# Designing a Minibinder for Ribonuclease VapC

A tryptophan stands out on one helix of the target, ribonuclease VapC from Gammaproteobacteria, with hydrophobic side chains and arginines for neighbors. A 78-residue helical minibinder is designed against this surface. The complexes described here are computer models, so every binding outcome is a prediction rather than a measurement.

Target sequence: MLVDTDVLIWSFRGRESARAAIDEASPVALSIITYMELVQGVHNKVELQRLRASIRTQDWQIAGLTEEVGARATTYVEAYALSDGLGLADALIAATATLRGDALLTGNTRHYRCIPGLVLVSYVPD

Starting binder sequence: PSAYERASPETRRRFDELDARVERAFQAGDGSEEEIEEWDREARAILAENPELQDDLSDIFMMLGALSRNARLRRAAR

Co-folded model of the target and the binder:
């Protein structure tokens, strides 16, 4: 299952419900967009190495941006940016999920609702 | 004791107030660009004055990044 950035942040903040949701989503994958968003929150190479080690220890896979992901995300932006406010990051994450045949675990289901064929698994913090 | 626990009571109050405001906005999926920029400046000020709190501040910066993504979408829709 592809895990969205917000669920991972809740897990890092110690929410047991987020950890449980991620465990249930095994095998876990992250979009490289999600990985880059997490990296933007670290401040030095030691923190970066800890983040990378955590991903490796958990055996989480990072799904890269392929030509096919870019093309599908472009189609989503063309279709839904004006009507639904679909963002660039959301389009790339959604395209990654649909091309892999993965459901997306997210607390931001309203962001992705417009995407046809995307299976959403909702996480609500608490 | 953690760096947070060793921090002065004043530093802990600044940290806790910032953390609560950012988390509330993150959970709600809101926050103006101006608010997010103000919170980012405060987080950076705390870090500059207390470099040992870098680990404690990391998830606040991650939340601010996620909030910034959402705020840019709202601005573009105007």
């Amino acid at each position: 299952m592809l895990v969205d950035t917000d669920v991972l942040i809740w897990s890092f903040r110690g929410r047991e419900s987020a950890r449980a949701a991620i465990d249930e989503a095994s095998p876990v994958a992250l979009s490289i967009i999600t990985y880059m968003e997490l990296v933007q929150g670290v401040h030095n190479k030691v923190e970066l190495q800890r983040l990378r080690a955590s991903i490796r220890t958990q055996d989480w896979q990072i799904a890269g941006l392929t030509e096919e992901v870019g093309a599908r995300a472009t189609t989503y932006v063309e279709a839904y940016a004006l009507s639904d406010g679909l963002g660039l990051a959301d389009a790339l994450i959604a395209a990654t999920a649909t091309l892999r045949g993965d459901a997306l675990l997210t607390g931001n289901t309203r962001h992705y609702r417009c995407i046809p064929g995307l299976v959403l698994v909702s996480y609500v913090p608490d | 004791p953690s760096a947070y626990e060793r921090a002065s009571p004043e530093t802990r109050r600044r940290f806790d107030e910032l953390d609560a405001r950012v988390e509330r906005a993150f959970q709600a999926g809101d926050g103006s660009e101006e608010e997010i920029e103000e919170w980012d400046r405060e987080a950076r000020a705390i870090l500059a004055e207390n470099p040992e709190l870098q680990d404690d501040l990391s998830d606040i910066f991650m939340m601010l990044g996620a909030l910034s993504r959402n705020a840019r979408l709202r601005r573009a829709a105007r």

At the outset, binder helix 1 lies against that tryptophan, W10, while helix 3 runs past target H43 toward the acidic target pair E37 and D90. Each step mutates the best binder so far, called the parent sequence, and is judged against it.

## Polar contacts along helix 3

Problem 1. Binder D55, in helix 3, forms a salt bridge with target R50 and a backbone hydrogen bond with target E47, whose negative charge lies near its own. What does D55G do?

Solution. Predicted binding is improved, and D55G enters the parent sequence. Glycine gives up both interactions and only grazes E47. Relief from charge repulsion probably outweighs the loss.

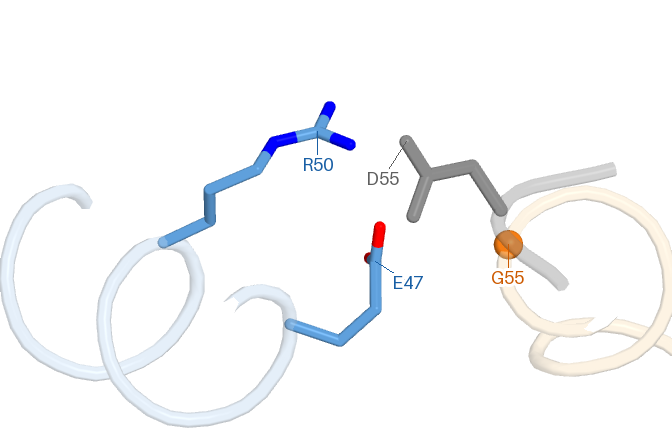
D55G beside target E47 and R50, with the old side chain in gray, the new residue in orange and target residues in blue. Dashes in these pictures mark polar contacts in a single prediction; the description keeps to bonds found in a majority of the models.

Problem 2. Farther along helix 3, binder N70 rests against target H111 and hydrogen bonds to it. How does N70D fare?

Solution. The mutation is predicted to be harmless, but it is not adopted. Aspartate keeps only a faint contact with H111, suggesting that the original hydrogen bond contributes little.

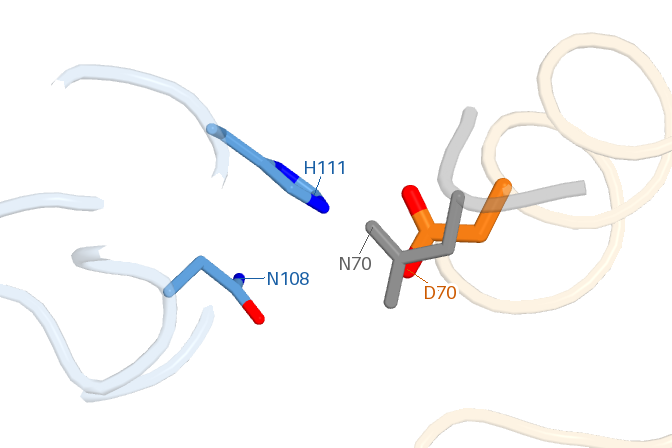
N70D near target N108 and H111.

Problem 3. In helix 3, binder Q54 hydrogen bonds to target N44, and binder F61 lies against target G41 and H43. Binder R69 touches target A89 and forms salt bridges with target D4, E37 and D90. What follows from combining Q54M, F61H and R69K?

Solution. Computed binding goes down, so the parent sequence stands. Methionine contacts target N44 and E47 without the hydrogen bond, histidine bonds to H43 but leaves G41, and lysine retains only E37 and D90. Any of these losses could be responsible.

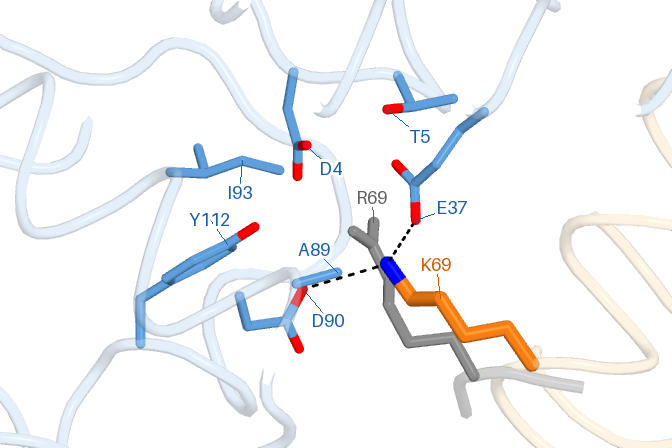
R69K among target residues including D4, E37, A89 and D90.

## Helix 2, the acidic pocket and the tryptophan

Problem 4. Binder R44, in helix 2, has no consistent contact with the target. What is the effect of R44S?

Solution. It is predicted to be very damaging and is discarded. The binder can no longer be placed reliably on the target. Direct contacts do not explain this, though a long, positive side chain here may support the binder's own fold.

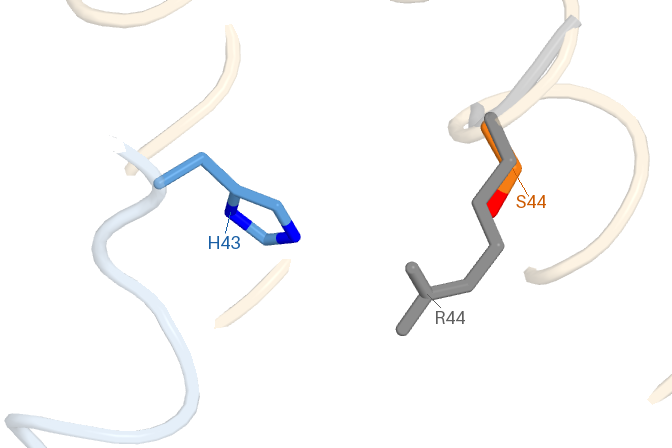
R44S near target H43, with the variant overlaid on the parent pose.

Problem 5. R69M puts methionine in place of the binder arginine that pairs with target D4, E37 and D90. How does the design respond?

Solution. Predicted affinity decreases sharply, and R69 stays. No dependable binding arrangement emerges. Methionine is long but uncharged, so it probably leaves the clustered carboxylates without the positive partner they favor.

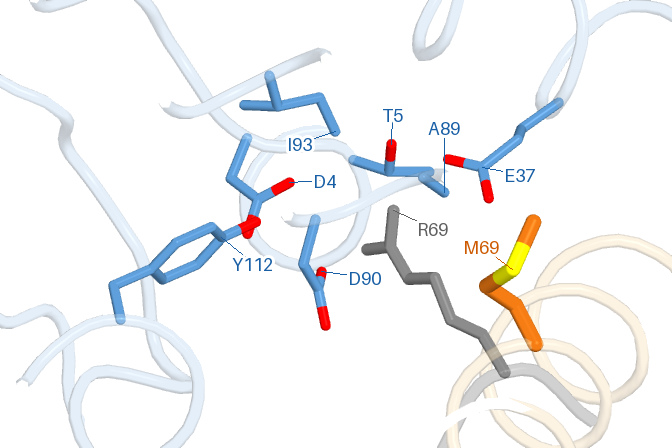
R69M overlaid on the parent pose, near target D4, E37 and D90.

Problem 6. On helix 1, binder Q27 nestles against target W10 and P125. What happens with Q27V?

Solution. Predicted binding is greatly reduced, and the mutation is dropped. The binder's placement becomes uncertain. Valine is short, branches close to the backbone and is less favorable in helices, so it may fail to reach these partners or may disturb helix 1.

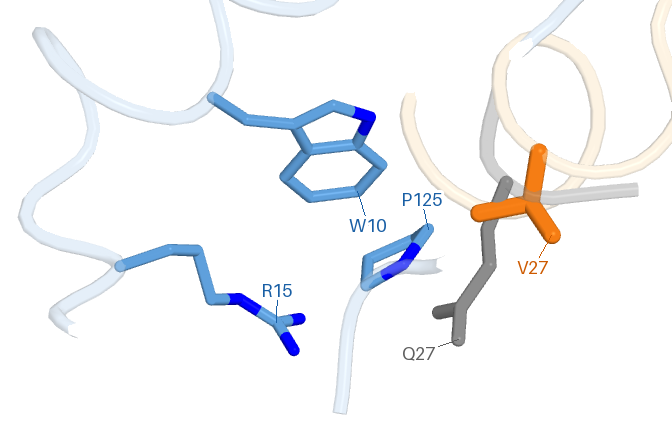
Q27V with target W10, R15 and P125.

## The target's loops and the patch around R13

Problem 7. Along helix 3, binder G65 has no lasting target contact, N70 hydrogen bonds to target H111, and A77 just brushes target G85. What comes of G65N, N70D and A77R together?

Solution. Computed binding goes up, and all three join the parent sequence. Asparagine hydrogen bonds to the backbone of target Q40, while arginine bonds to the backbone of target D84 and leans on G85. Aspartate hardly reaches H111. Since N70D alone makes no clear difference, the new backbone bonds are a plausible source of the gain, although neither is tested alone.

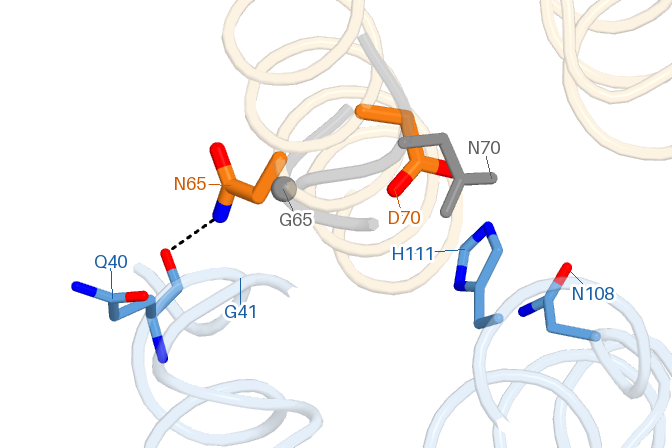
N70D and G65N with target Q40, G41, N108 and H111.

Problem 8. Binder E23, in helix 1, touches target W10 and pairs with target R13 and R15. In helix 3, binder I60 skims R13, and binder M62 fits against target I9, F12 and L38. How does the combination E23N, I60T and M62L perform?

Solution. The set is predicted to be severely harmful and is rejected. The model gives no trustworthy complex. Losing the glutamate's charge or the methionine's reach could explain this, as could a more polar residue at position 60.

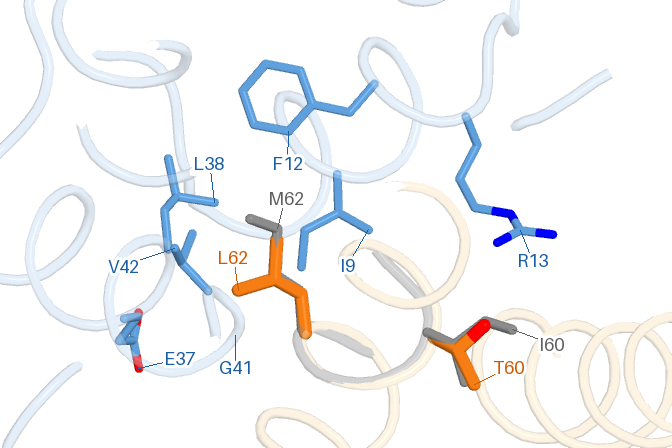
M62L and I60T overlaid on the parent pose, near target I9, F12, R13 and L38.

Problem 9. Binder G29 sits in a loop with no regular target partner, while binder D59, in helix 3, forms a salt bridge with target R13. What do G29Q and D59T do?

Solution. Predicted affinity increases, and both are carried forward. Glutamine hydrogen bonds to target N108, R110 and the backbone of G107. Threonine trades the salt bridge for a hydrogen bond to R13 and also meets target F12. The benefit may come from either site or both.

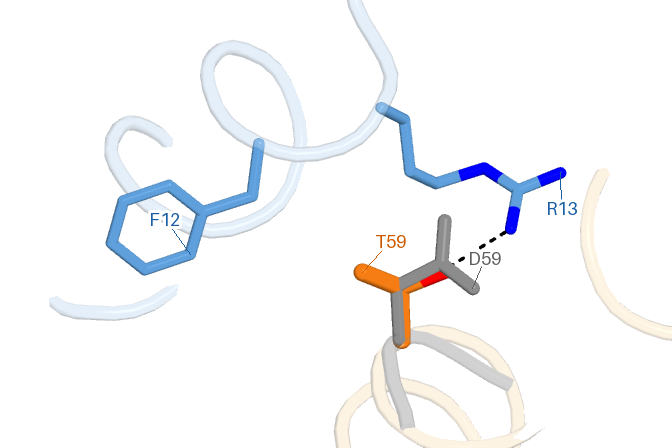
D59T beside target F12 and R13.

Problem 10. Binder D19, in helix 1, makes a salt bridge with target R13, and binder R77 engages target D84 and G85. What results from D19Q with R77S?

Solution. Computed binding goes down steeply, and neither is kept. Glutamine still hydrogen bonds to R13 but offers no opposite charge. Serine loses the D84 backbone bond and scarcely reaches G85. Either weakened contact might account for the drop.

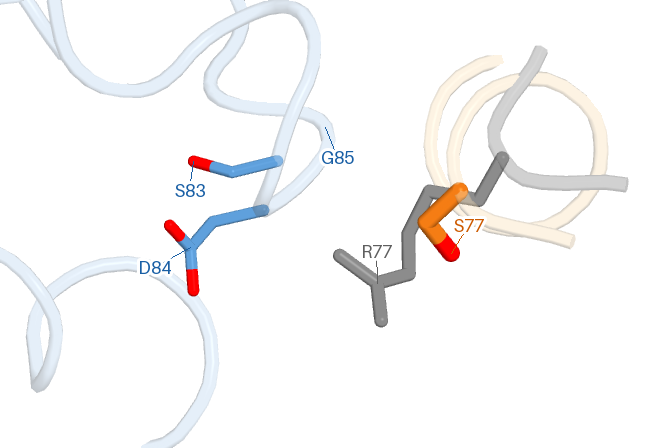
R77S next to target S83, D84 and G85.

Problem 11. Binder Q29 hydrogen bonds to target G107, N108 and R110, and binder N65 to the backbone of target Q40. How do Q29E and N65Q affect the design?

Solution. Together they are predicted to be highly damaging, so the parent sequence is retained. The binder adopts a different pose, with its E29 against target T57 and its Q65 contacting target S11 and R19. Glutamate lacks the amide's hydrogen bond donor, and glutamine is longer than asparagine, so either could upset the original polar contacts.

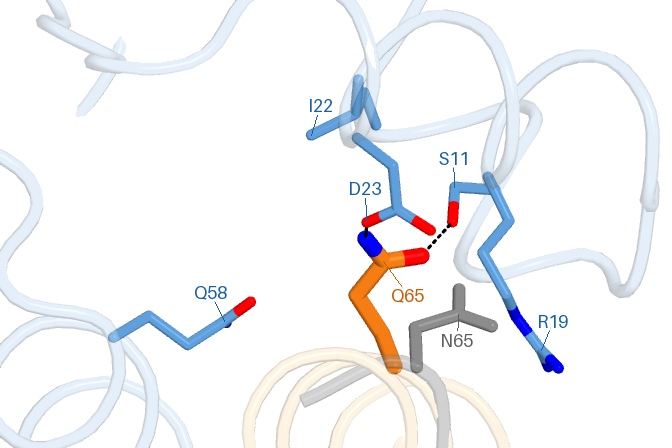
N65Q near target S11 and R19, with the parent binder superimposed on the new pose.

Problem 12. Binder Q27 lies against target W10 and P125. What does Q27E change?

Solution. Predicted binding is essentially unchanged, and Q27 remains. Glutamate preserves the packing and adds a salt bridge with target R15. Taken with Q27V, this suggests that side chain length and shape matter more here than charge.

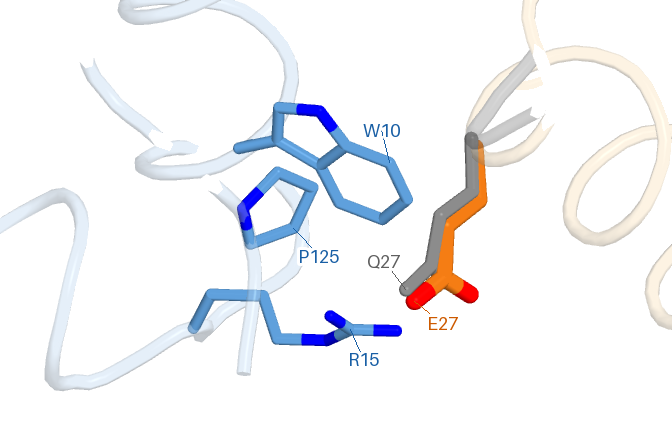
Q27E with target W10, R15 and P125.

Problem 13. Binder Q29 bonds to target G107, N108 and R110, binder R44 lightly brushes target H43, and binder R77 contacts target D84 and G85. What is the outcome of Q29K, R44K and R77D?

Solution. The trio is predicted to be tolerated but is not taken up. Binder K29 keeps the G107 backbone bond and lies against N108 and R110, while binder K44 and D77 have no stable target partners. The R77 contacts thus seem dispensable, which points toward D19Q as the trouble in step 10 without proving it.

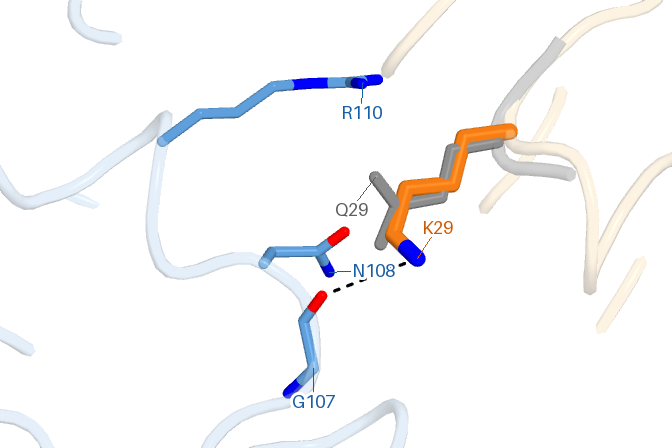
Q29K beside target G107, N108 and R110.

Problem 14. Binder T59 sits against target F12 and R13 and hydrogen bonds to the arginine. How does T59S compare?

Solution. Computed binding holds about level, and T59 stays. Serine maintains the R13 interactions but loses contact with F12, so threonine's extra methyl group appears to add little.

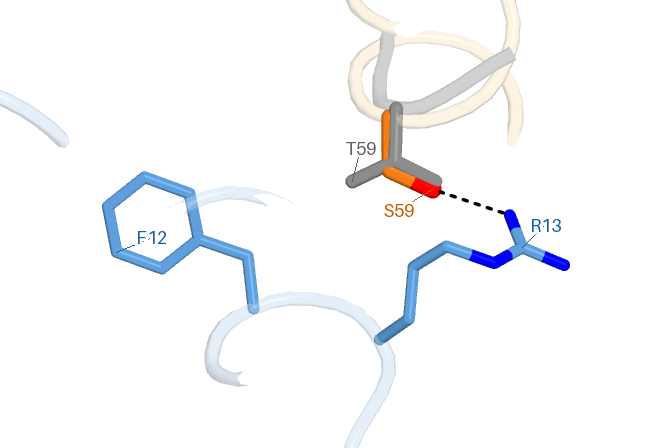
T59S beside target F12 and R13.

## The hydrophobic patch and the target's H43 loop

Problem 15. In the current parent sequence, binder M62 reaches from helix 3 to target I9 and L38. What does M62V do?

Solution. Predicted affinity decreases greatly, and methionine is retained. Valine still touches I9 and L38, but neighboring contacts rearrange. Some are gained, while binder T59, F61 and N65 lose their contacts with target F12, G41 and Q40, respectively. The short, branched side chain probably fills the space poorly and changes how helix 3 sits.

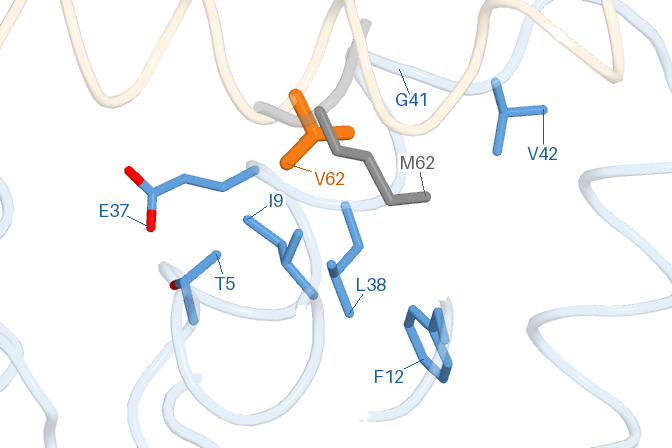
M62V among target residues including I9, F12, L38 and G41.

Problem 16. Binder Q54, early in helix 3, now rests against target H43 and N44. What is the effect of Q54F?

Solution. Phenylalanine is predicted to be harmless, with no clear gain, so the parent sequence is unaltered. The ring lies against target N44 and E47. This polar edge seems to accommodate bulk without rewarding it.

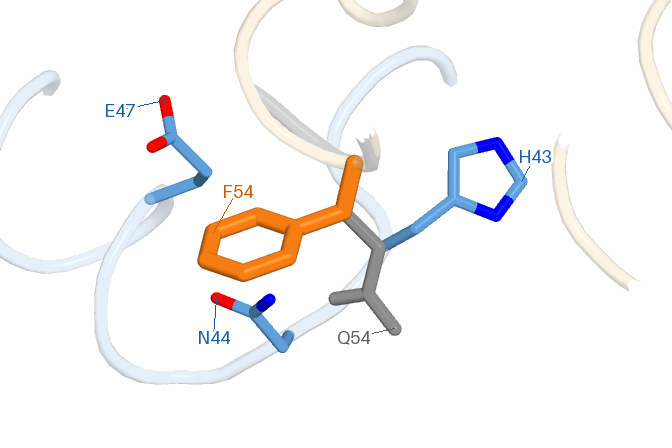
Q54F near target H43, N44 and E47.

Problem 17. The ring of binder F61 covers target G41 and H43. How does F61L fare?

Solution. Predicted binding is reduced, and F61 is kept. Leucine holds on to H43 but not G41, and binder N65 loses its bond to target Q40. New hydrogen bonds to target E47 apparently do not compensate. A broad, flat ring may suit this surface better than a branched aliphatic group.

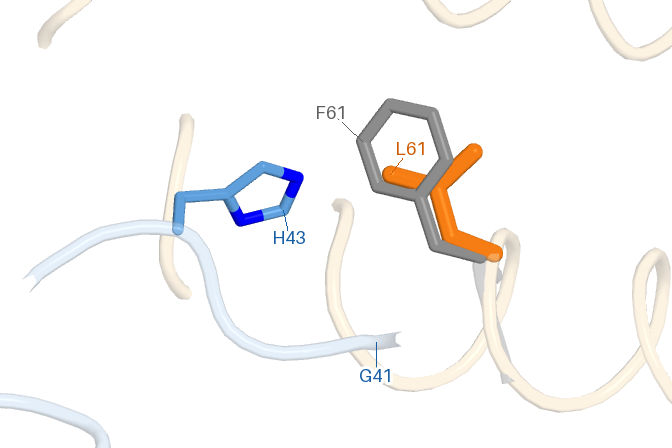
F61L beside target G41 and H43.

Problem 18. Q54A shortens the binder glutamine that touches target H43 and N44. What happens?

Solution. The mutation is predicted to be advantageous and is adopted. Alanine makes only glancing contact with target N44 and E47, so its contacts do not explain the gain. It may stabilize helix 3 or avoid the cost of immobilizing a flexible side chain.

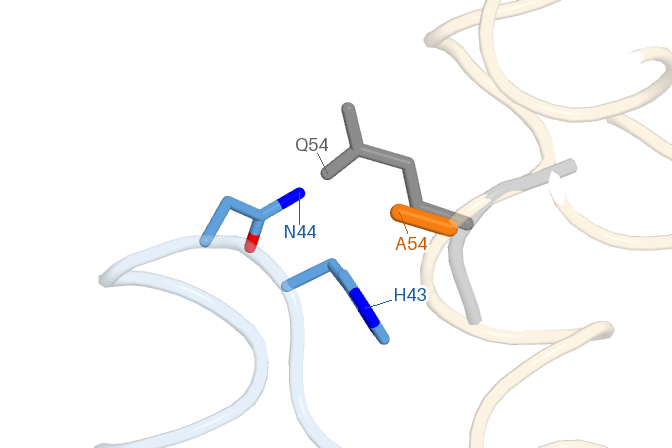
Q54A near target H43 and N44.

## The whole interface

The best design overall carries G29Q, Q54A, D55G, D59T, G65N, N70D and A77R. Its predicted binding is greatly improved over the start, and its interface is modeled with confidence.

Final binder sequence: PSAYERASPETRRRFDELDARVERAFQAQDGSEEEIEEWDREARAILAENPELAGDLSTIFMMLNALSRDARLRRARR

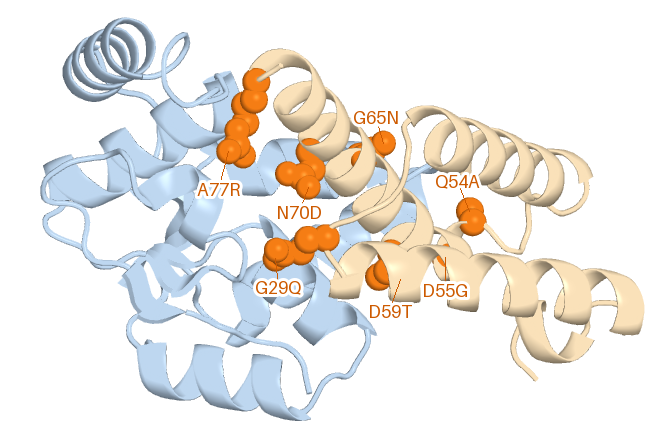
The final complex, with the target in pale blue, the binder in pale orange and side chains that differ from the start as orange spheres.

The predictions favor a hydrophobic center, with binder F26 against target I9 and W10, a long, flexible M62 against target I9 and L38, and an aromatic F61 over target G41 and H43. Complementary charges flank it: binder R69 faces target E37 and D90, while acidic binder D19 and E23 face target R13, with E23 also reaching target R15. Binder amides at 29 and 65 supply hydrogen bonds to the target backbone. The evidence for these acids and amides comes only from combined mutations.

Elsewhere on the binder, the models favor a small hydroxyl side chain at 59, glutamine or glutamate at 27, a long basic residue at 44, and small, uncharged residues at 54 and 55 beside target E47. They argue against an acid at 55, valine at 27 or 62, leucine at 61, serine at 44 and removal of the positive charge at 69.